The target was a GIY-YIG domain-containing protein from Tenacibaculum soleae, possibly just one domain of it. The site spanned helices, loops and a strand, and mixed hydrophobic side chains with charged ones.

Target sequence: MKLLKIAISEVVNEGKKFVLDENNLISYDEFLLLKSTLFKDRGVVYFIFVEKELKYIGKSKGKNFKQRMRNHFITKNKKTASKLDKIRKEINAGKKVNLSFLLTEKESFRSVIEDELILWFKDKYELWNQQKG

Starting minibinder: NKSKEEYKQMLDALVKETARRGGKSPLGRDIAELQVIQKVFAYFRQGVFSKKETANLIDEKVKELEKEFAKLN

Computed backbone of the complex, before any changes:
């Protein structure tokens, strides 16, 4: 128990530093330059920024990550994704929407890391994550 | 004024340094890969490399970084 807590704390602390560094933000067009093999067998915790302000923290299995980003950034006429509506709304308003991400060696780690980072940032930014879905 | 080859040499040095600094733990390896990727994007934004060159460099340098990790483990 203590050893697991220490390892999670270290990842969360590095994630906090990584998320706060504006140099780590990439555009969706830049994201498209990444090959899907980078994400193979890994978990992903990703971050959505509007005008450099953190708005959403999400997770994905590595194999699904490229499709999940396409769903967030490419306009679809579907009611099922309120987060997609918010991203599209900001883009349509002419705002810059950027992303960053962390990789996790095991896919199973993404959920606990996502949860801890949401808990850390929820009081510092107005996150969309209260509408988890 | 640096040439493309000089930028590639700087990337090679970064690969070795980030692997040495972080390559012994899973977290360190993941961070090292992201640092290398971030640096290639920085050069792309400066106009040093085209989109196609940037995609190829990311793939190449991540693979080279993984080879460096294997040497440490």
């Amino acid at each position: 128990m203590k050893l697991l807590k220490i390892a999670i704390s270290e990842v969360v602390n590095e994630g906090k530093k990584f998320v706060l560094d504006e140099n780590n933000l990439i555009s969706y067009d830049e994201f498209l330059l990444l090959k899907s093999t980078l994400f193979k067998d890994r978990g992903v915790v990703y971050f959505i920024f509007v005008e450099k302000e953190l708005k959403y923290i999400g997770k994905s299995k590595g194999k699904n990550f490229k499709q999940r980003m396409r769903n967030h950034f490419i306009t679809k006429n579907k009611k099922t994704a309120s987060k997609l509506d918010k991203i599209r709304k900001e883009i349509n308003a002419g705002k810059k929407v950027n992303l960053s991400f962390l990789l996790t060696e095991k896919e199973s780690f993404r959920s606990v890391i996502e949860d801890e980072l949401i808990l850390w940032f929820k009081d510092k930014y107005e996150l969309w994550n209260q509408q988890k879905g | 004024n640096k040439s493309k080859e000089e930028y590639k040499q700087m990337l090679d040095a970064l690969v070795k340094e980030t692997a040495r600094r972080g390559g012994k733990s899973p977290l360190g390896r993941d961070i090292a890969e992201l640092q290398v990727i971030q640096k290639v994007f920085a050069y792309f934004r400066q106009g040093v490399f085209s989109k196609k060159e940037t995609a190829n460099l990311i793939d190449e340098k991540v693979k080279e970084l993984e080879k460096e990790f294997a040497k440490l483990n």

Structures and outcomes alike were computed, and no affinity was measured. The binder met the target through its second and third helices. The second ran past the target's Phe18, Phe101, Ile26 and Glu30, while the third lay against the target's Leu33, Leu34, Lys35 and Leu38. Each variant was built on, and compared with, the working design, the best so far.

With valine in place of the binder's Ile37 and glutamine in place of Lys51, predicted binding weakened sharply. Ile37 had packed against the target's Leu38, and Lys51 against its Leu33. The variant had no reliable pose, so neither change could be singled out.

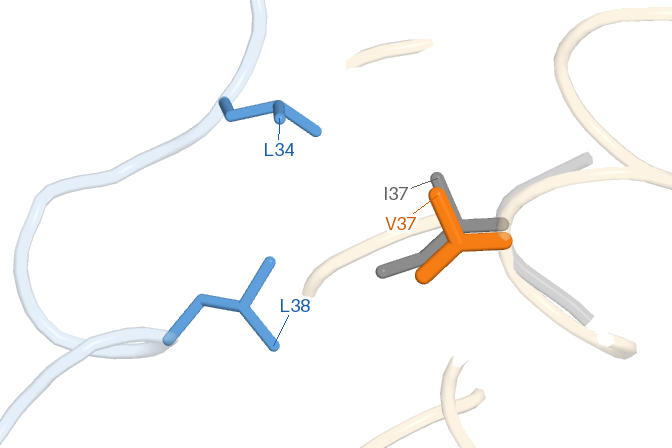
Valine in place of Ile37 near target Leu34 and Leu38, with the old side chain gray, the new one orange and target residues blue. Here and below, any dashes link polar atoms that lie close in one sampled model; some don't hold up in repeat predictions, and the text doesn't count them.

With valine in place of the binder's Ile31 and leucine in place of Arg45, modelled affinity fell steeply. The pose became uncertain. Ile31 had made no steady contact, whereas Arg45 had formed a salt bridge with the target's Glu30 and a hydrogen bond to its Leu25 backbone. Leucine can do neither, making it the likelier cause.

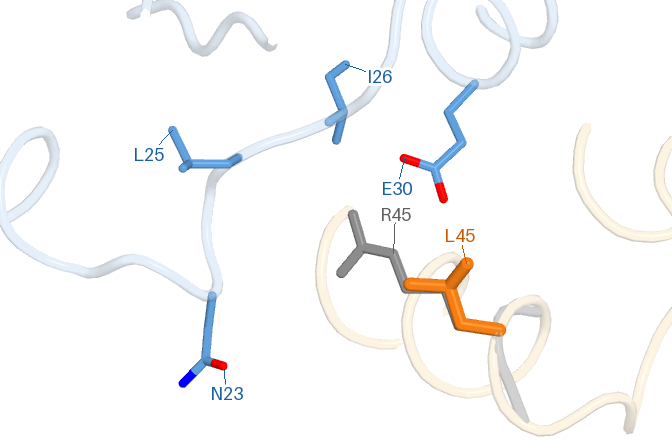
Leucine in place of Arg45, laid onto the earlier pose, with target Leu25, Ile26 and Glu30.

Asparagine in place of the binder's Asp59 was predicted to be neutral. The salt bridge to the target's Lys35 disappeared while the packing against it remained, suggesting that the charge mattered little. The change was not kept.

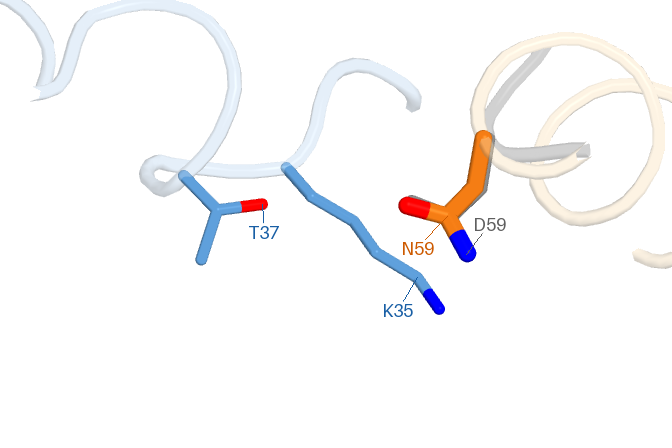
Asparagine in place of Asp59, with target Lys35 and Thr37.

With serine in place of the binder's Ala55, tyrosine in place of Asp59 and lysine in place of Ala70, predicted affinity rose. Ser55 still packed on the target's Leu33 and added a hydrogen bond to its backbone. Tyr59 lay against the target's Lys35 without a salt bridge, and Lys70 made no steady contact. The binder's Glu66 lost its salt bridge to target Arg42. Credit could not be divided, and all three changes entered the working design.

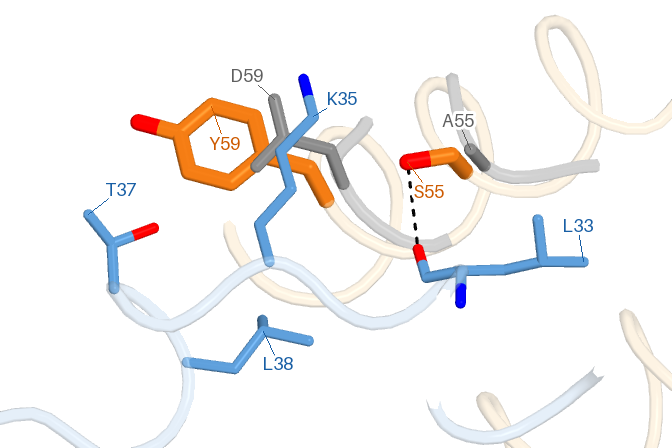
Tyrosine in place of Asp59 and serine in place of Ala55, with target Leu33, Lys35, Thr37 and Leu38.

By the model's reckoning, phenylalanine in place of the binder's Leu34 made a stronger binder. Leucine had touched the target's Phe18, Phe101, Leu102 and Leu103. The ring kept both phenylalanines and exchanged the leucines for Asn24, Ile26 and Ser100, probably filling this partly aromatic pocket better. The binder's Ser25 also gained a hydrogen bond to target Glu14. Phe34 was carried forward.

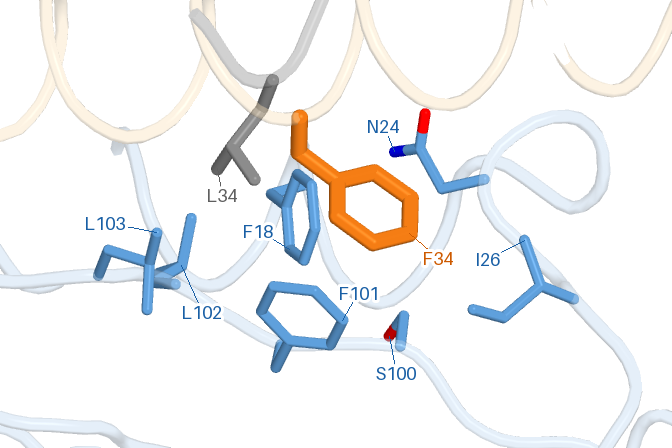
Phenylalanine in place of Leu34, with target Phe18, Asn24, Ile26, Ser100 and Phe101.

Applied to the working design, glutamine in place of the binder's Asn56 left computed binding about level. Both amides hydrogen-bonded to the target's Lys35, so the extra length apparently added nothing. Asn56 stayed.

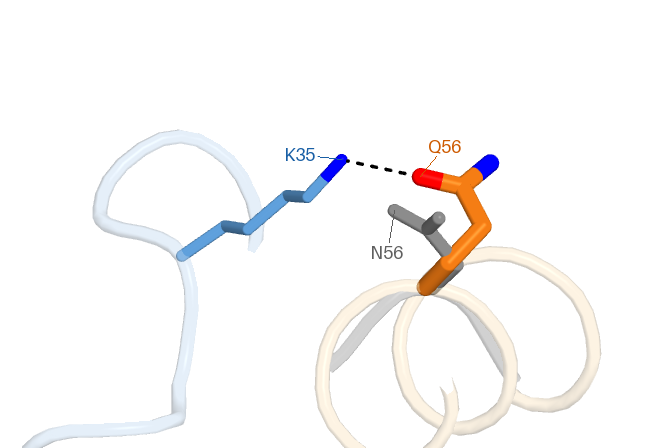
Glutamine in place of Asn56, with target Lys35.

With methionine in place of the binder's Phe41, arginine in place of Lys51 and glutamine in place of Tyr59, predicted binding weakened. Met41 lost the ring's contact with target Leu33. Gln59 traded packing on the target's Lys35, Thr37 and Leu38 for a hydrogen bond to Thr37. The lost packing may have outweighed a new salt bridge from Arg51 to target Asp29.

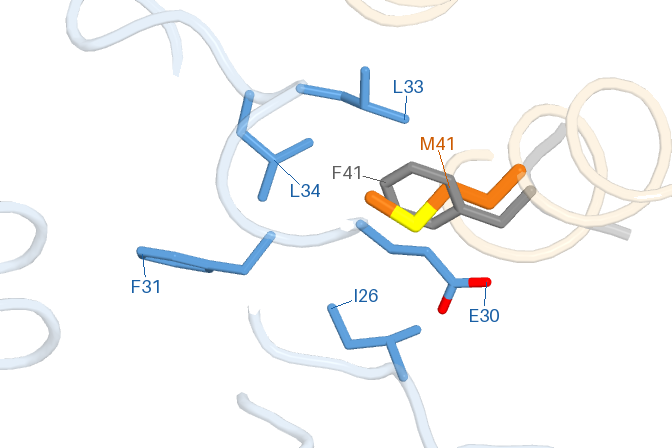
Methionine in place of Phe41, with target Ile26, Glu30, Leu33 and Leu34.

With tryptophan in place of the binder's Phe44, modelled affinity fell. The larger ring kept contact with the target's Leu33 and also reached its Glu30. The contacts did not explain the decline, though bulk beside that carboxylate may have been unwelcome.

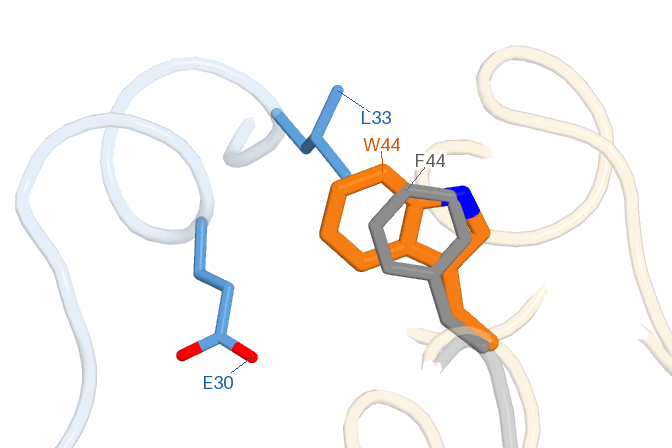
Tryptophan in place of Phe44, with target Glu30 and Leu33.

Phenylalanine in place of the binder's Gln38 was a large predicted setback. Glutamine had hydrogen-bonded to the backbone of target Asn23. The ring lost that bond and settled against the target's Phe18, Asn24, Ile26 and Phe101, perhaps competing with the binder's Phe34 for them. The binder's Ser25 also lost its bond to target Glu14.

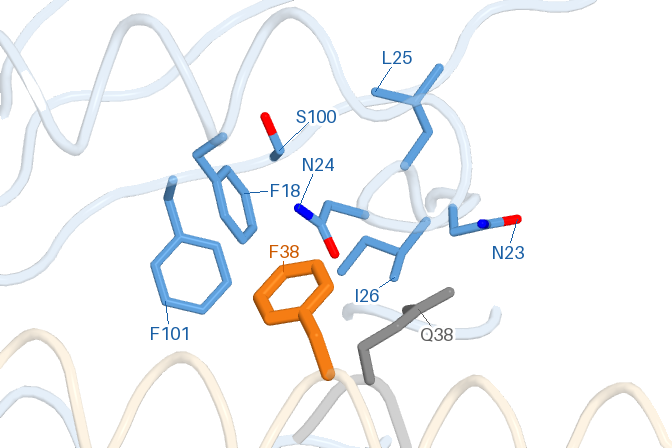
Phenylalanine in place of Gln38, with target Phe18, Asn23, Asn24, Ile26 and Phe101.

A binder carrying aspartate in place of Phe34 was expected to have far lower affinity. Where the ring had filled the pocket, aspartate only grazed the target's Phe18 and Asn24. A short, charged side chain presumably left the hydrophobic surface uncovered.

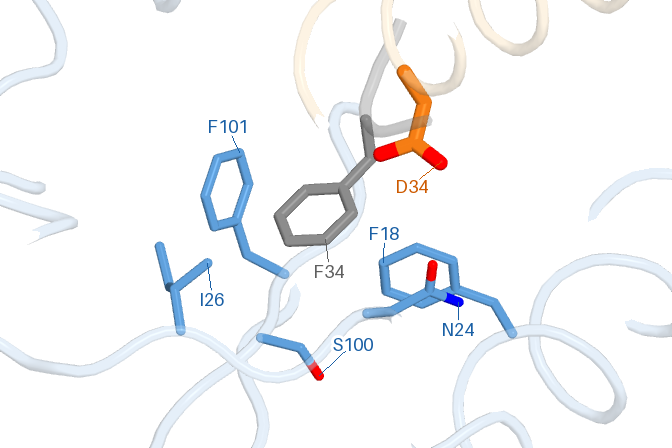
Aspartate in place of Phe34, with target Phe18, Asn24, Ile26 and Phe101.

By the model's reckoning, tyrosine in place of the binder's Val62 made a much weaker binder. Valine had rested on the target's Leu38, and the variant could not be placed reliably. There may have been too little room for a ring.

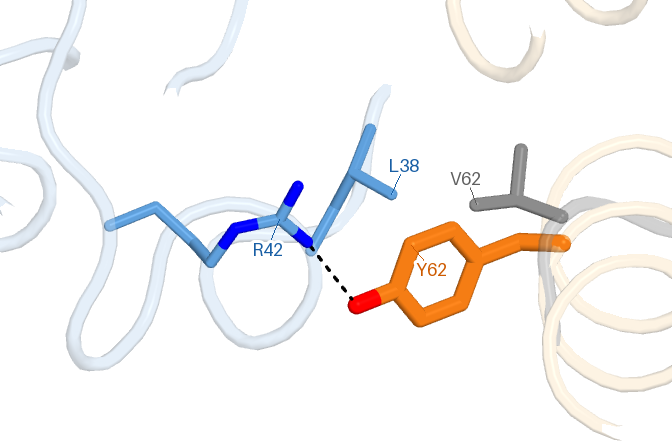
Tyrosine in place of Val62, with target Leu38 and Arg42.

Together, glutamate in place of the binder's Asp30, glutamine in place of Arg45 and tryptophan in place of Val62 strongly disfavored modelled binding. Asp30 had packed on the target's Leu102 and Leu103. No dependable pose emerged, and either the lost charge opposite target Glu30 or another ring at binder position 62 could have been responsible.

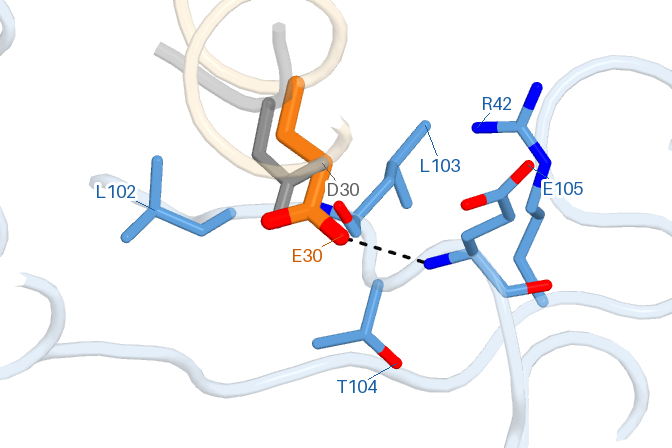
Glutamate in place of Asp30, with target Arg42, Leu102 and Leu103.

With valine in place of the binder's Phe41 and alanine in place of Phe44, predicted binding improved. Of the target's Ile26, Glu30, Leu33 and Leu34, Val41 retained only Glu30, and Ala44 no longer reached target Leu33. Elsewhere, the binder's Asp30 gained a salt bridge to target Arg42, Ile31 reached target Leu102, and Ile37 reached target Leu34. Less bulk may have let the helix seat better. Both changes were carried forward.

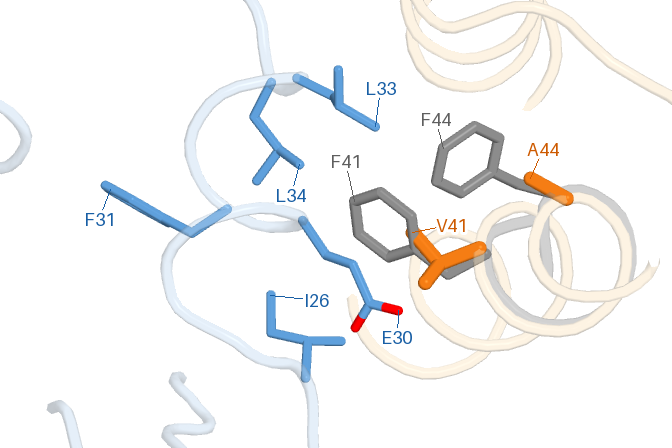
Valine in place of Phe41 and alanine in place of Phe44, with target Ile26, Glu30, Leu33 and Leu34.

With lysine in place of the binder's Gln9, phenylalanine in place of Leu14 and phenylalanine in place of Val41, computed affinity held steady. The first two lay in the first helix and made no steady target contact. Phe41 recovered its former contacts, while the binder's Ile37 and Ser55 lost packing on target Leu34 and Leu33, respectively. This hinted that the earlier gain owed more to Ala44 than to Val41. None of these changes was kept.

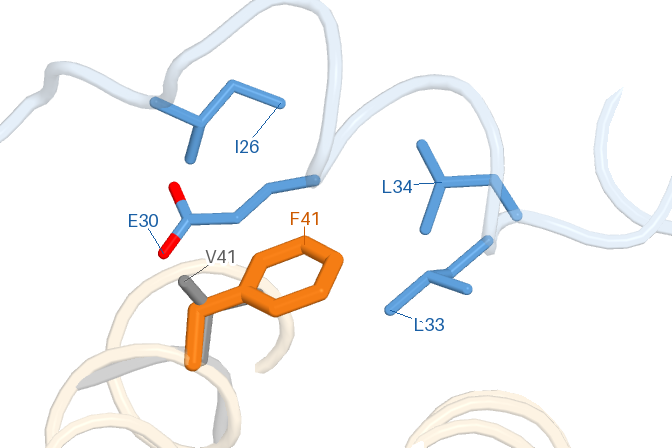
Phenylalanine in place of Val41, with target Ile26, Glu30, Leu33 and Leu34.

Glutamate in place of the binder's Arg45, with proline in place of Ser55, was a major predicted setback. The pose was unresolved. Glutamate would put like charge opposite the target's Glu30, while proline would remove the hydroxyl that could bond to the target's Leu33 backbone and might distort the third helix.

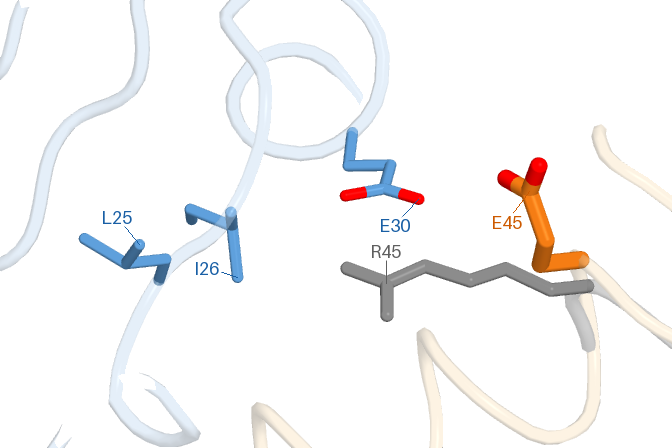
Glutamate in place of Arg45, laid onto the earlier pose, with target Leu25, Ile26 and Glu30.

With valine in place of the binder's Ile37, lysine in place of Gln38 and isoleucine in place of Val62, affinity was expected to drop sharply. The originals had met the target's Leu34 and Phe101, Asn23 and Ile26, and Leu38, respectively. Without a trustworthy pose, the cause remained open.

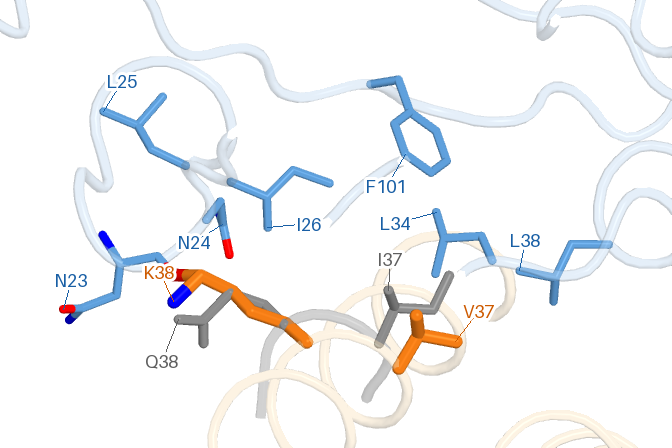
Lysine in place of Gln38 and valine in place of Ile37, with target Asn23, Ile26, Leu34 and Phe101.

By the model's reckoning, histidine in place of the binder's Ile31, glutamate in place of Asn56 and serine in place of Ile58 made a far weaker binder. Ile31 had packed on the target's Glu14, Phe18 and Leu102, Ile58 on its Leu33 and Leu34, and Asn56 had bonded to its Lys35. No reliable pose was found, plausibly because polar groups replaced both isoleucines.

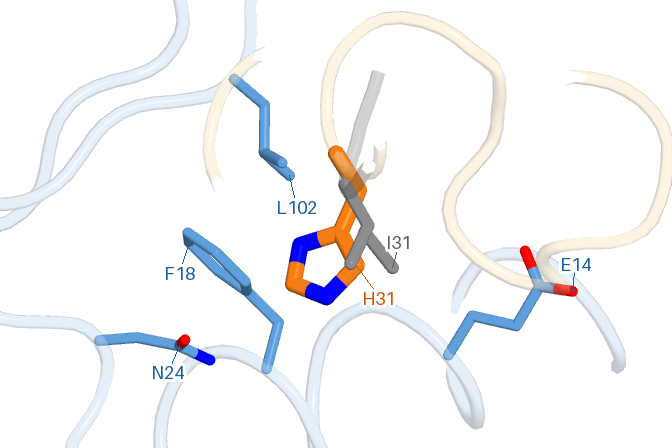
Histidine in place of Ile31, laid onto the earlier pose, with target Glu14, Phe18 and Leu102.

Applied to the working design, tryptophan in place of the binder's Phe34 heavily disfavored predicted binding. It kept the target's Phe18 and Phe101 but lost Asn24, Ile26 and Ser100, and the binder shifted. The indole was probably too large for the pocket.

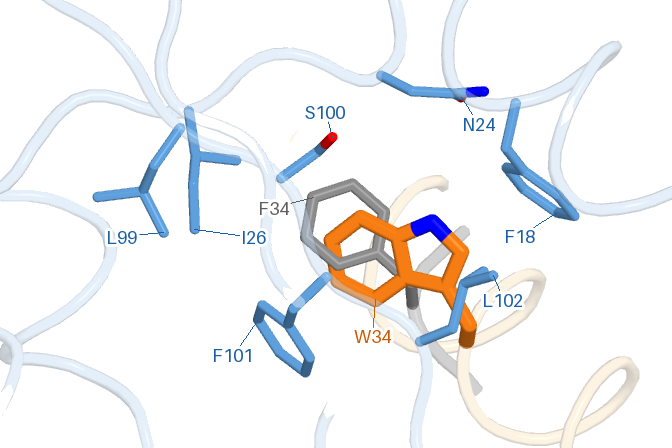
Tryptophan in place of Phe34, with target Phe18, Asn24, Ile26, Ser100 and Phe101.

The best design carried Phe34, Val41, Ala44, Ser55, Tyr59 and Lys70. It had a confidently modelled interface and was predicted to bind far better than the starting design.

Final sequence: NKSKEEYKQMLDALVKETARRGGKSPLGRDIAEFQVIQKVVAYARQGVFSKKETSNLIYEKVKELEKEFKKLN

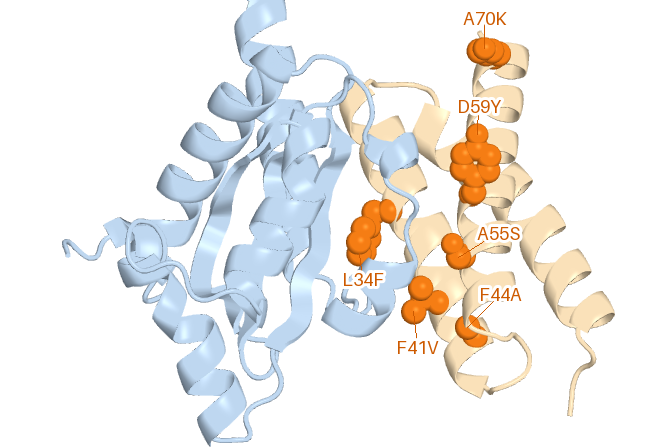
The final complex, with the target pale blue, the binder pale orange and side chains differing from the start as orange spheres.

The predictions favored phenylalanine at binder position 34, against the target's Phe18 and Phe101; leucine did less well, and aspartate and tryptophan far worse. They favored keeping the binder's Gln38 bonded to the target's Asn23 backbone and a compact Val62 on target Leu38, with no ring at either position. Binder position 44 seemed best kept small, while 41 accepted valine or phenylalanine alongside Ala44.

On evidence from combined changes only, the predictions also favored the binder's Arg45 opposite target Glu30, its isoleucines at 31, 37 and 58 over the hydrophobic surface, and Ser55 and Tyr59 along the target's Leu33 to Leu38 stretch. A negative charge at binder position 59 appeared dispensable. The changes to avoid were those that enlarged snugly fitting side chains, replaced hydrophobic packing with polar groups, or gave up hydrogen bonds to the target's backbone.